User: The target is a DUF192 domain-containing protein from an unclassified Pseudoalteromonas: MKSVFIPIEGKGELELFIANSWWLRFRGLLGRVIKPNQALLITPCSSIHTMWMNYSIDVLYLDKEKRIVAIKRDLKPWKFSACSEAYNLIELLSGQVDYWGFKEGNIIEISG

The starting binder is a nanobody, numbered sequentially along its chain: QVQLQESGGGLVQAGGSLRLSCAASGTTISYYAMGWYRQAPGKEREFVATISTGGSTYYADSVKGRFTISRDNAKNTVYLQMNSLKPEDTAVYYCAVLDVLIGAVGYWGQGTQVTVSS

Co-folded model of the target and the binder:
């Protein structure tokens, strides 16, 4: 699974795993719960569900330029969330958006 | 290329029943959890029911005991049996293919209107 690291001043590095549509065919590579210093970018994607999950998540909704256009905090299991302005989203464990200091309007720098 | 086509919606009196169908093409639904969602005018889309690949089911509290989700993998089709319908069940109902490992909705249907008159 491809990942990149996002350095955050004063906090360390957030490991970002990248999930595109072909990932849906490789369930074994996705069979783990993400950790507090990890996040999952799902692209393209503007909605998320927590069906069959047993933990809560934070969601960063991003436009095509990777600008945060909306934040959904503490999405509980068995829920749904969407943002029509989003082209991508980043999934994190609940509480991690605030820990890493992400705010609406920030641009997420993703290096290749 | 994946399409989800809902059918079976319509106008029904309170207390009545409807059965929604969701026929899938371009994918094999036996590999995925499936879900039904609904959206009333002016409201956000909300969860209704889901069925796992193994046949386990889960329902929103507002429909528990009245609605039943099922799947027929041979027909590549998911159903929602809706009994004891109430005016507050009025909405457009959407079928969805769910990826339960990453939380993605893979595909949405076009929706079918259900209207429950008092």
């Amino acid at each position: 699974m491809k990942s990149v690291f996002i350095p955050i001043e004063g906090k360390g590095e957030l490991e970002l795993f990248i999930a595109n549509s072909w990932w849906l065919r490789f369930r074994g590579l996705l069979g783990r719960v993400i950790k507090p210093n990890q996040a999952l970018l799902i692209t393209p994607c503007s909605s998320i569900h927590t069906m069959w999950m047993n933990y809560s998540i934070d969601v960063l909704y991003l436009d095509k330029e990777k600008r945060i256009v909306a934040i959904k905090r503490d999405l509980k299991p068995w829920k749904f969330s969407a943002c029509s302005e989003a082209y991508n989203l980043i999934e994190l464990l609940s509480g991690q958006v605030d820990y890493w200091g992400f705010k609406e309007g920030n641009i997420i720098e993703i290096s290749g | 290329q994946v399409q989800l086509q809902e059918s079976g919606g319509g106008l029904v009196q309170a207390g009545g029943s409807l059965r929604l169908s969701c026929a899938a093409s371009g994918t094999t639904i036996s590999y995925y959890a499936m879900g039904w969602y609904r959206q009333a005018p002016g409201k956000e889309r909300e969860f209704v029911a889901t069925i796992s690949t193994g046949g386990s089911t889960y329902y929103a509290d507002s429909v528990k005991g009245r609605f039943t989700i099922s799947r027929d993998n041979a027909k590549n089709t998911v159903y929602l049996q809706m009994n004891s319908l109430k005016p507050e069940d009025t909405a457009v109902y959407y079928c969805a293919v769910l990826d339960v490992l990453i939380g993605a909705v893979g595909y949405w249907g076009q929706g079918t209107q259900v209207t429950v008159s008092s």

Where does it sit?

Model: In the model, its CDR3 loop lies against the target's His49, Leu40 and Ile42 and reaches the helix bearing Arg27. CDR2 covers the target's Trp52 and Trp78, and the framework meets Met51 and Phe80. All structures and binding effects here come from computation, not measurement.

User: Mutations are always in the binder, and the contacts I name are on the target. The first variant changes threonine 50 to valine, valine 100 to methionine and valine 105 to isoleucine. Thr50 hydrogen-bonds to Trp52, Val100 rests against it, and Val105 grazes Ser47, His49 and Phe80. What is the predicted effect on binding?

Model: Improvement. This becomes the best design so far. Val50 packs against the target's Met51 and Trp52, and Met100 stays on Trp52. Ile105 settles against Ser47, Ile48, His49 and Phe80, with a backbone hydrogen bond to Ser47. Fuller nonpolar packing probably outweighs the lost hydrogen bonds from binder positions 50 and 104, though no mutation can be credited alone.

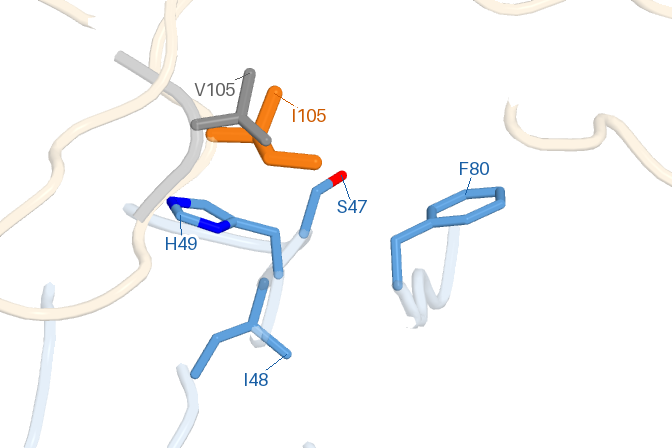
Valine 105 to isoleucine, with the old side chain gray, the new one orange, and target Ser47, Ile48, His49 and Phe80 blue. Only one of the repeated predictions is pictured each time, with dashes for its possible hydrogen bonds; the discussion ignores those that don't recur across predictions.

User: From that design, take valine 50 to threonine, alanine 104 to glutamate and isoleucine 105 to valine. Ala104 touches Ile42, and the others pack as you described. Is this predicted to be neutral?

Model: No, it's strongly detrimental, with no reliable pose. The reversions may give up packing, while glutamate brings charge to a nonpolar contact.

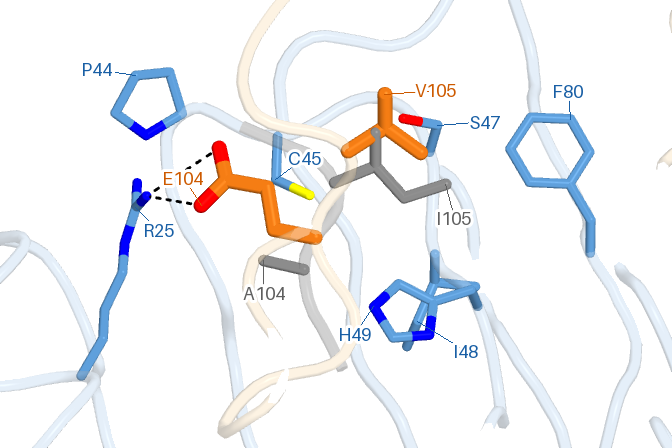
Alanine 104 to glutamate and isoleucine 105 to valine, near target Ser47, His49 and Phe80.

User: Characterise the predicted outcome of tyrosine 31 to aspartate, serine 56 to asparagine and leucine 98 to lysine. Tyr31 has no steady partner, Ser56 brushes Trp52, and Leu98 lies against His49.

Model: Severely impaired binding. The model cannot place the nanobody confidently. Leu98 has the firmest contact, so substituting a charged lysine is a plausible cause.

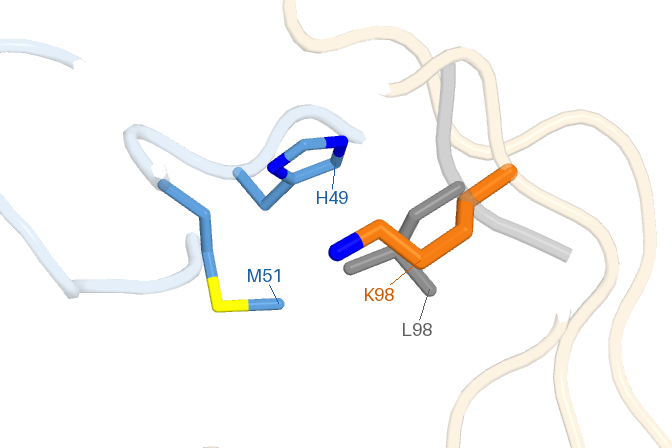
Leucine 98 to lysine, near target His49 and Met51.

User: Next come tyrosine 58 to phenylalanine, leucine 98 to valine and leucine 101 to isoleucine. Tyr58 rests on Trp78, Leu98 on His49, and Leu101 skims Leu30 and Gly31. A verdict on the prediction?

Model: Decline. Although the swaps are conservative, no dependable pose emerges. The shorter valine may fall short of the target's His49.

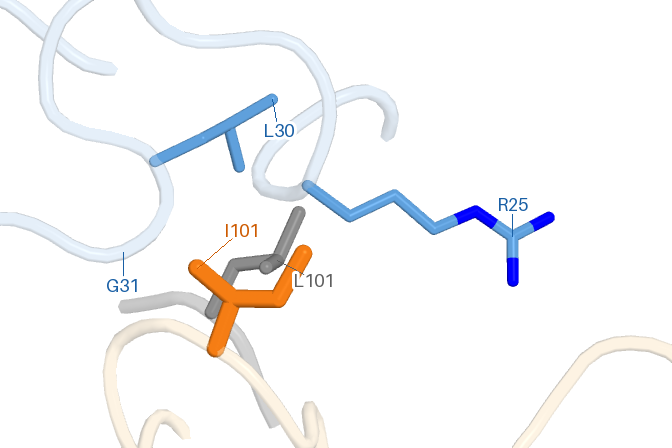
Leucine 101 to isoleucine, near target Arg25, Leu30 and Gly31.

User: Are tyrosine 32 to arginine, isoleucine 51 to valine and glycine 106 to isoleucine neutral in the model? Tyr32 grazes Arg25, Ile51 grazes Trp52, and Gly106 has no lasting contact.

Model: No, they're detrimental, and the placement is uncertain. Such faint contacts explain little, though the new arginine might repel the target's Arg25.

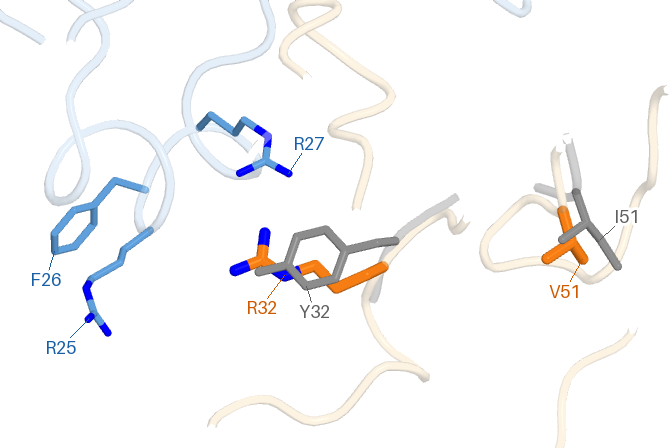
Tyrosine 32 to arginine and isoleucine 51 to valine, near target Arg25, Phe26 and Arg27.

User: How would you characterise valine 50 to serine, leucine 98 to alanine and glycine 103 to glutamine? Val50 touches Met51 and Trp52, Leu98 touches His49, and Gly103 bonds to His49 backbone to backbone.

Model: Predicted binding is greatly impaired, without a convincing pose. Serine and alanine both remove nonpolar surface, which probably weakens packing in the middle of the site.

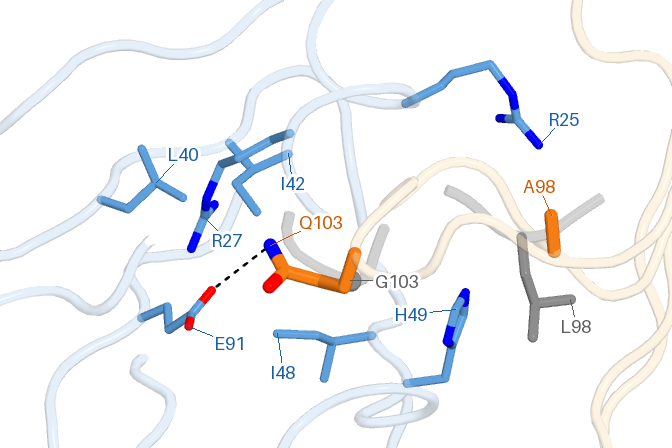
Glycine 103 to glutamine and leucine 98 to alanine, near target Ile48, His49 and Glu91.

User: Give me a word for the computed effect of tyrosine 58 to isoleucine, methionine 100 to glycine and glycine 106 to arginine. Tyr58 meets Trp78, Met100 meets Trp52, and Gly106 has no regular partner.

Model: Decline. It is steep, and no pose is trustworthy. Glycine leaves no side chain to cover the target's Trp52 and may also loosen the loop.

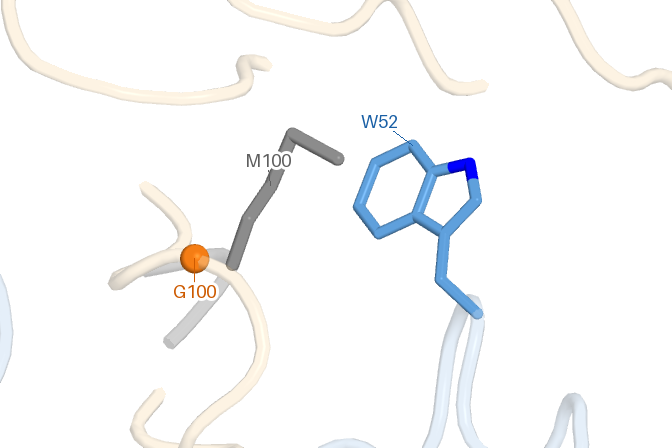
Methionine 100 to glycine, beside target Trp52.

User: Consider leucine 98 to tyrosine, methionine 100 to valine and alanine 104 to valine, which currently touch His49, Trp52 and Ile42 respectively. Is the prediction neutral?

Model: No, it's very detrimental, with no settled pose. Valine at 100 was compatible with the starting pose, so crowding by the larger residues at 98 and 104 seems likelier.

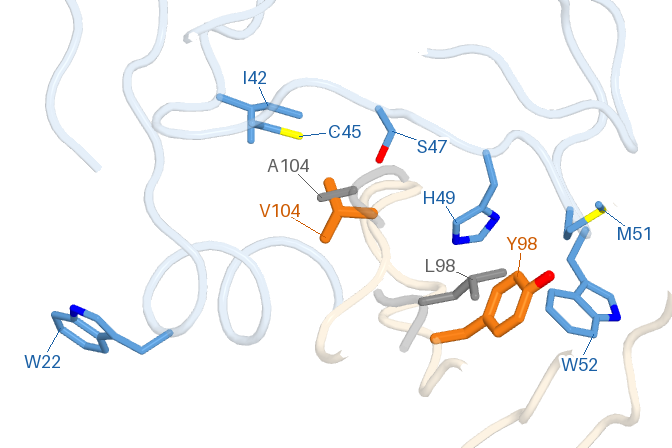
Alanine 104 to valine and leucine 98 to tyrosine, near target Ile42, His49 and Trp52.

User: Characterise aspartate 99 to glutamate, leucine 101 to lysine and isoleucine 102 to valine. Asp99 makes a backbone hydrogen bond with His49, Leu101 skims Leu30 and Gly31, and Ile102 sits against Leu30, Leu40 and Ile42.

Model: Greatly improved binding is predicted, making this the best design so far. Glu99 keeps the backbone bond and forms a salt bridge with the target's Arg25. Lys101 lies along Phe26 and Arg27, and Val102 touches Arg25, Leu40 and Ile42. The binder's Tyr32 also gains a hydrogen bond to Trp22. Glutamate's extra carbon and lysine's long stem plausibly help engage the helix, but their contributions aren't separated.

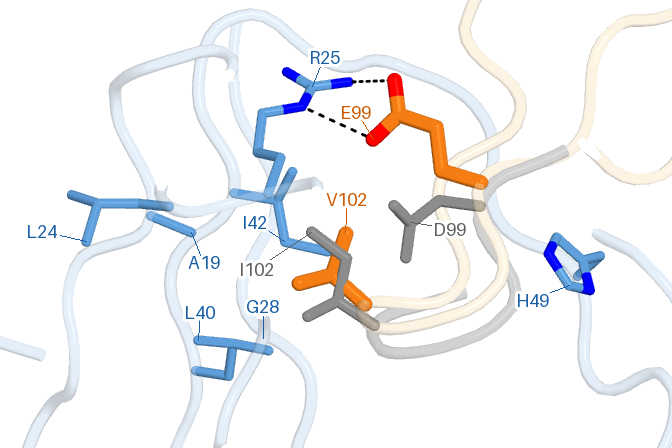
Isoleucine 102 to valine and aspartate 99 to glutamate, near target Arg25, Leu40, Ile42 and His49.

User: Building on that, try alanine 33 to phenylalanine, valine 102 to phenylalanine and isoleucine 105 to threonine. Ala33 touches Trp52, Val102 touches Arg25, Leu40 and Ile42, and Ile105 spans Ser47 to His49 plus Phe80. Your prediction?

Model: Decline. The drop is large, and the pose is unresolved. The rings may overfill snug spaces, while threonine offers less nonpolar packing.

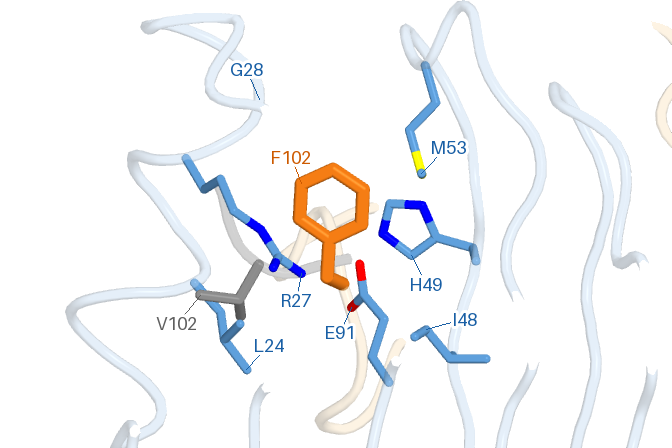
Valine 102 to phenylalanine, near target Leu24, Arg27 and His49.

User: Would tyrosine 32 to proline, tyrosine 58 to aspartate and lysine 101 to tyrosine be neutral? Tyr32 bonds to Trp22, Tyr58 rests on Trp78, and Lys101 on Phe26 and Arg27.

Model: No, they're predicted to be highly detrimental, and the nanobody shifts. Asp58 still meets the target's Trp78, but Pro32 has no steady contact and Tyr101 only brushes Arg27. The binder's Tyr31 leaves Phe26, Val50 leaves Met51 and Val102 leaves Arg25. Much of the loss probably reflects a looser hold on the helix.

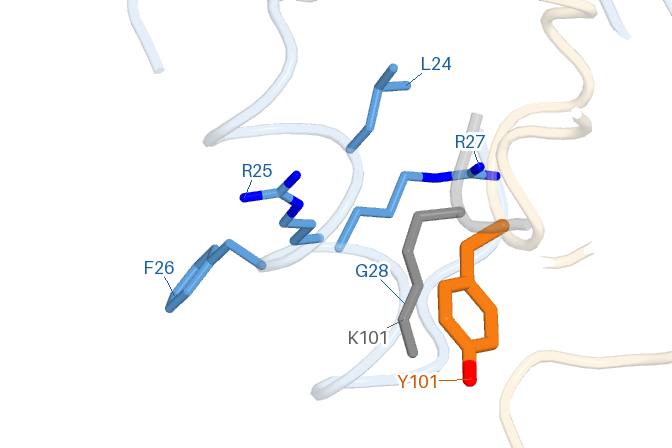
Lysine 101 to tyrosine, near target Arg25, Phe26 and Arg27.

User: Characterise the modelled result of serine 52 to asparagine, tyrosine 58 to lysine and glycine 106 to aspartate. Ser52 touches Trp52, Tyr58 touches Trp78, and Gly106 grazes Arg25.

Model: Much impaired binding, with no credible placement. Larger or charged replacements may disturb how CDR2 fits the target's tryptophans.

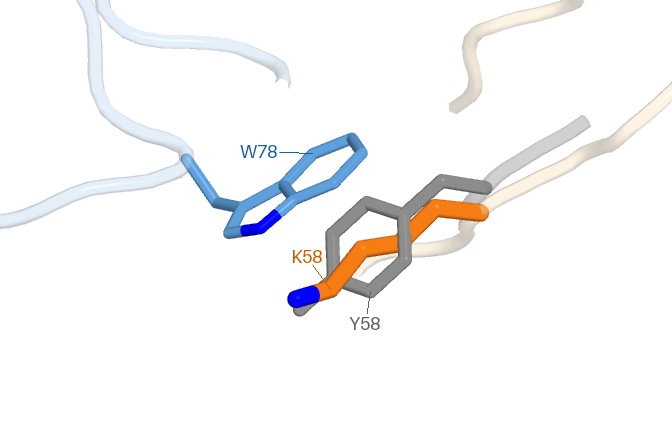
Tyrosine 58 to lysine, beside target Trp78.

User: Now take leucine 98 to asparagine, valine 102 to tyrosine and glycine 103 to tryptophan. Leu98 and Gly103 contact His49, and Val102 contacts Arg25, Leu40 and Ile42. What is the prediction?

Model: Decline. It is severe, leaving no reliable pose. Neighbouring aromatic rings could crowd CDR3, and asparagine is a polar substitute for leucine's packing surface.

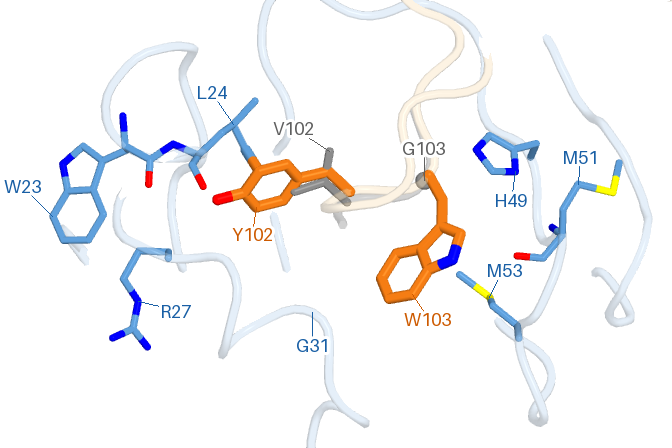
Valine 102 to tyrosine and glycine 103 to tryptophan, near target Leu24, Arg27 and His49.

User: Is it neutral to change tyrosine 32 to leucine, serine 52 to tyrosine and valine 102 to leucine? Tyr32 bonds to Trp22, Ser52 touches Trp52, and Val102 sits by Arg25, Leu40 and Ile42.

Model: No, the model finds it strongly detrimental and settles on no pose. Leucine cannot make tyrosine's side-chain hydrogen bond, and a ring at 52 may collide with the target's Trp52.

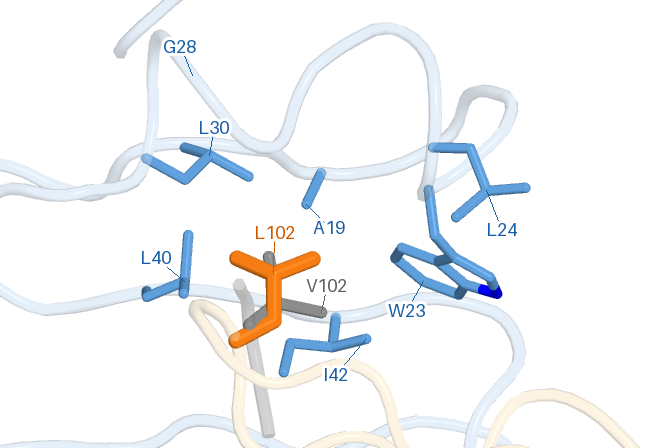
Valine 102 to leucine, near target Leu30, Leu40 and Ile42.

User: Characterise glutamate 99 to phenylalanine, lysine 101 to glutamine and glycine 103 to asparagine. Glu99 pairs with Arg25, Lys101 lies on Phe26 and Arg27, and Gly103 bonds to His49.

Model: Predicted binding is heavily impaired. Phe99 still touches the target's Arg25, Gln101 keeps lysine's partners, and Asn103 adds packing on Ile48 and His49 and a hydrogen bond to Glu91. However, the salt bridge is gone and the binder's Ile105 leaves Ile48. The added contacts apparently cannot compensate.

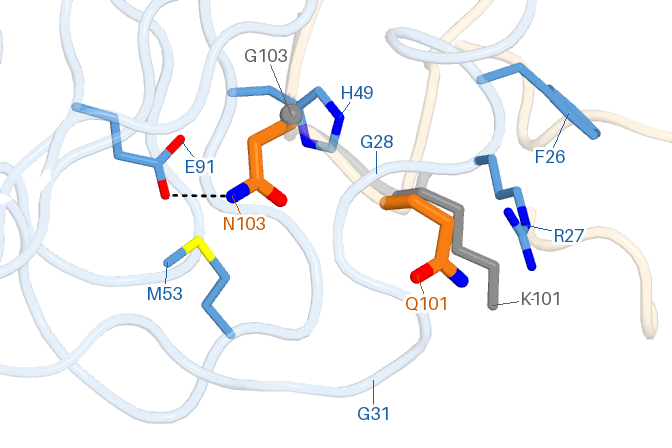
Lysine 101 to glutamine and glycine 103 to asparagine, near target Phe26, Arg27, His49 and Glu91.

User: One word, then, for leucine 98 to tyrosine, lysine 101 to glutamate and valine 102 to tyrosine? Leu98 touches His49, Lys101 touches Phe26 and Arg27, and Val102 touches Arg25, Leu40 and Ile42.

Model: Decline. The predicted loss is large, with no dependable pose. Glutamate might seem suited to the target's arginines, but the accompanying tyrosines may be too bulky, so its own effect is unclear.

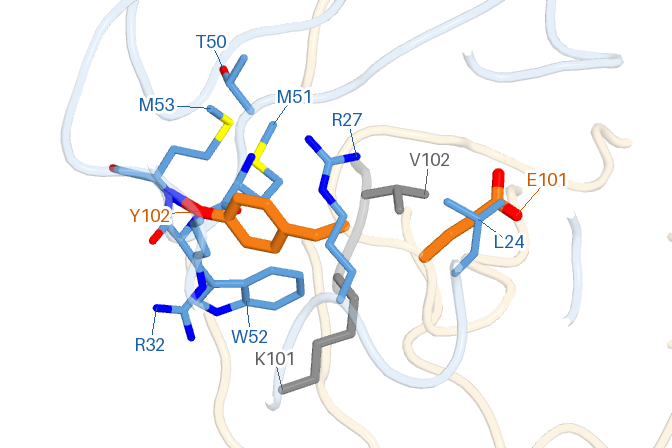
Valine 102 to tyrosine and lysine 101 to glutamate, near target Leu24, Arg27 and Arg32.

User: Are tyrosine 31 to isoleucine, valine 50 to threonine and glutamate 99 to aspartate computed to be neutral? Tyr31 rests on Phe26, Val50 on Met51 and Trp52, and Glu99 pairs with Arg25.

Model: No, they're very detrimental. Ile31 loses the target's Phe26, and Thr50 retains only Met51. Asp99 keeps its backbone bond but no salt bridge, suggesting that reach matters as well as charge. The binder's Lys101 also slips off Phe26, Val102 leaves Arg25, and Trp108 loses its bond to Ser47.

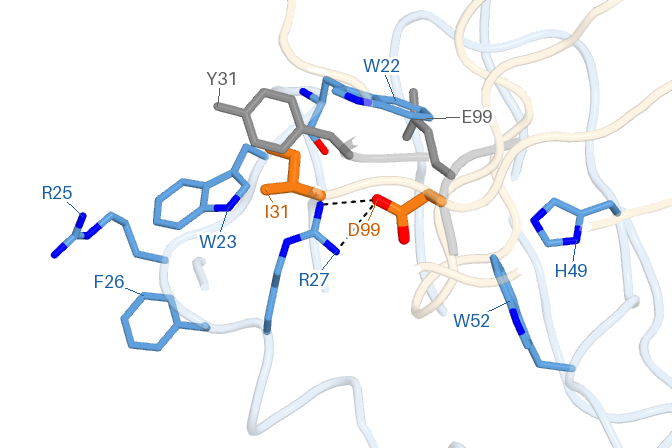
Glutamate 99 to aspartate and tyrosine 31 to isoleucine, near target Arg25, Phe26 and His49.

User: Characterise tyrosine 58 to leucine, glutamate 99 to tyrosine and glycine 103 to glutamine. Tyr58 meets Trp78, Glu99 pairs with Arg25, and Gly103 bonds to His49.

Model: Sharply impaired binding is predicted. Leu58 still touches the target's Trp78, Gln103 adds packing on Ile48, His49 and Met53, and the backbone bonds survive. Tyr99 lies against Arg25 without a salt bridge, again pointing to that charge pair, although Gly103 is also replaced in both variants with a ring at 99.

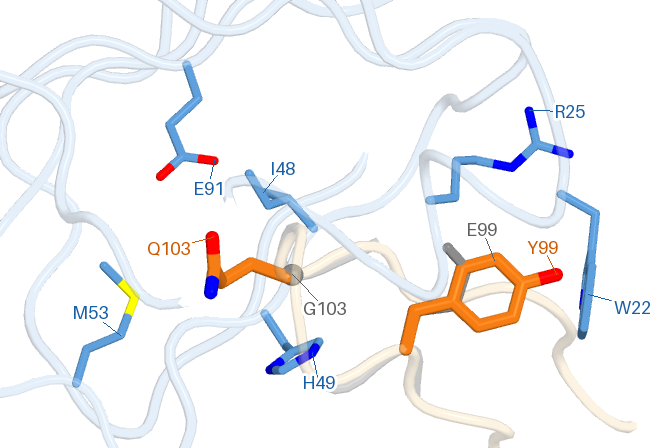
Glycine 103 to glutamine and glutamate 99 to tyrosine, near target Arg25, Ile48, His49 and Met53.

User: Which design is best overall?

Model: The one carrying Val50, Glu99, Met100, Lys101, Val102 and Ile105: QVQLQESGGGLVQAGGSLRLSCAASGTTISYYAMGWYRQAPGKEREFVAVISTGGSTYYADSVKGRFTISRDNAKNTVYLQMNSLKPEDTAVYYCAVLEMKVGAIGYWGQGTQVTVSS

It is predicted to bind far better than the start, with moderate confidence in its interface.

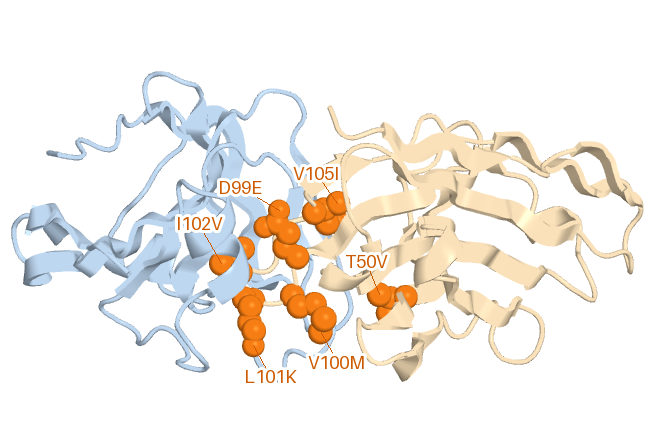
The final complex, with the target pale blue, the binder pale orange and the changed side chains as orange spheres.

User: What does this target want from a binder?

Model: The predictions favor a CDR3 that hydrogen-bonds through its backbone to the target's Ser47 and His49, with Leu98, Gly103 and Ile105 alongside. At the target's helix, they favor glutamate at binder position 99, long enough to pair with Arg25, with Lys101 and Tyr31 against Phe26 and Tyr32 bonded to Trp22. Compact Val102 suits the target's Leu40 and Ile42. Nonpolar Val50 and Met100, with small Ala33 and Ser52, surround its Trp52, while Tyr58 covers Trp78 and the framework's Tyr37, Arg45 and Trp108 meet Phe80.

The predictions disfavor replacing Leu98, putting rings at 102, and shortening or neutralising Glu99, even when contacts appear elsewhere. Since every variant combines mutations, these preferences for individual positions remain inferences.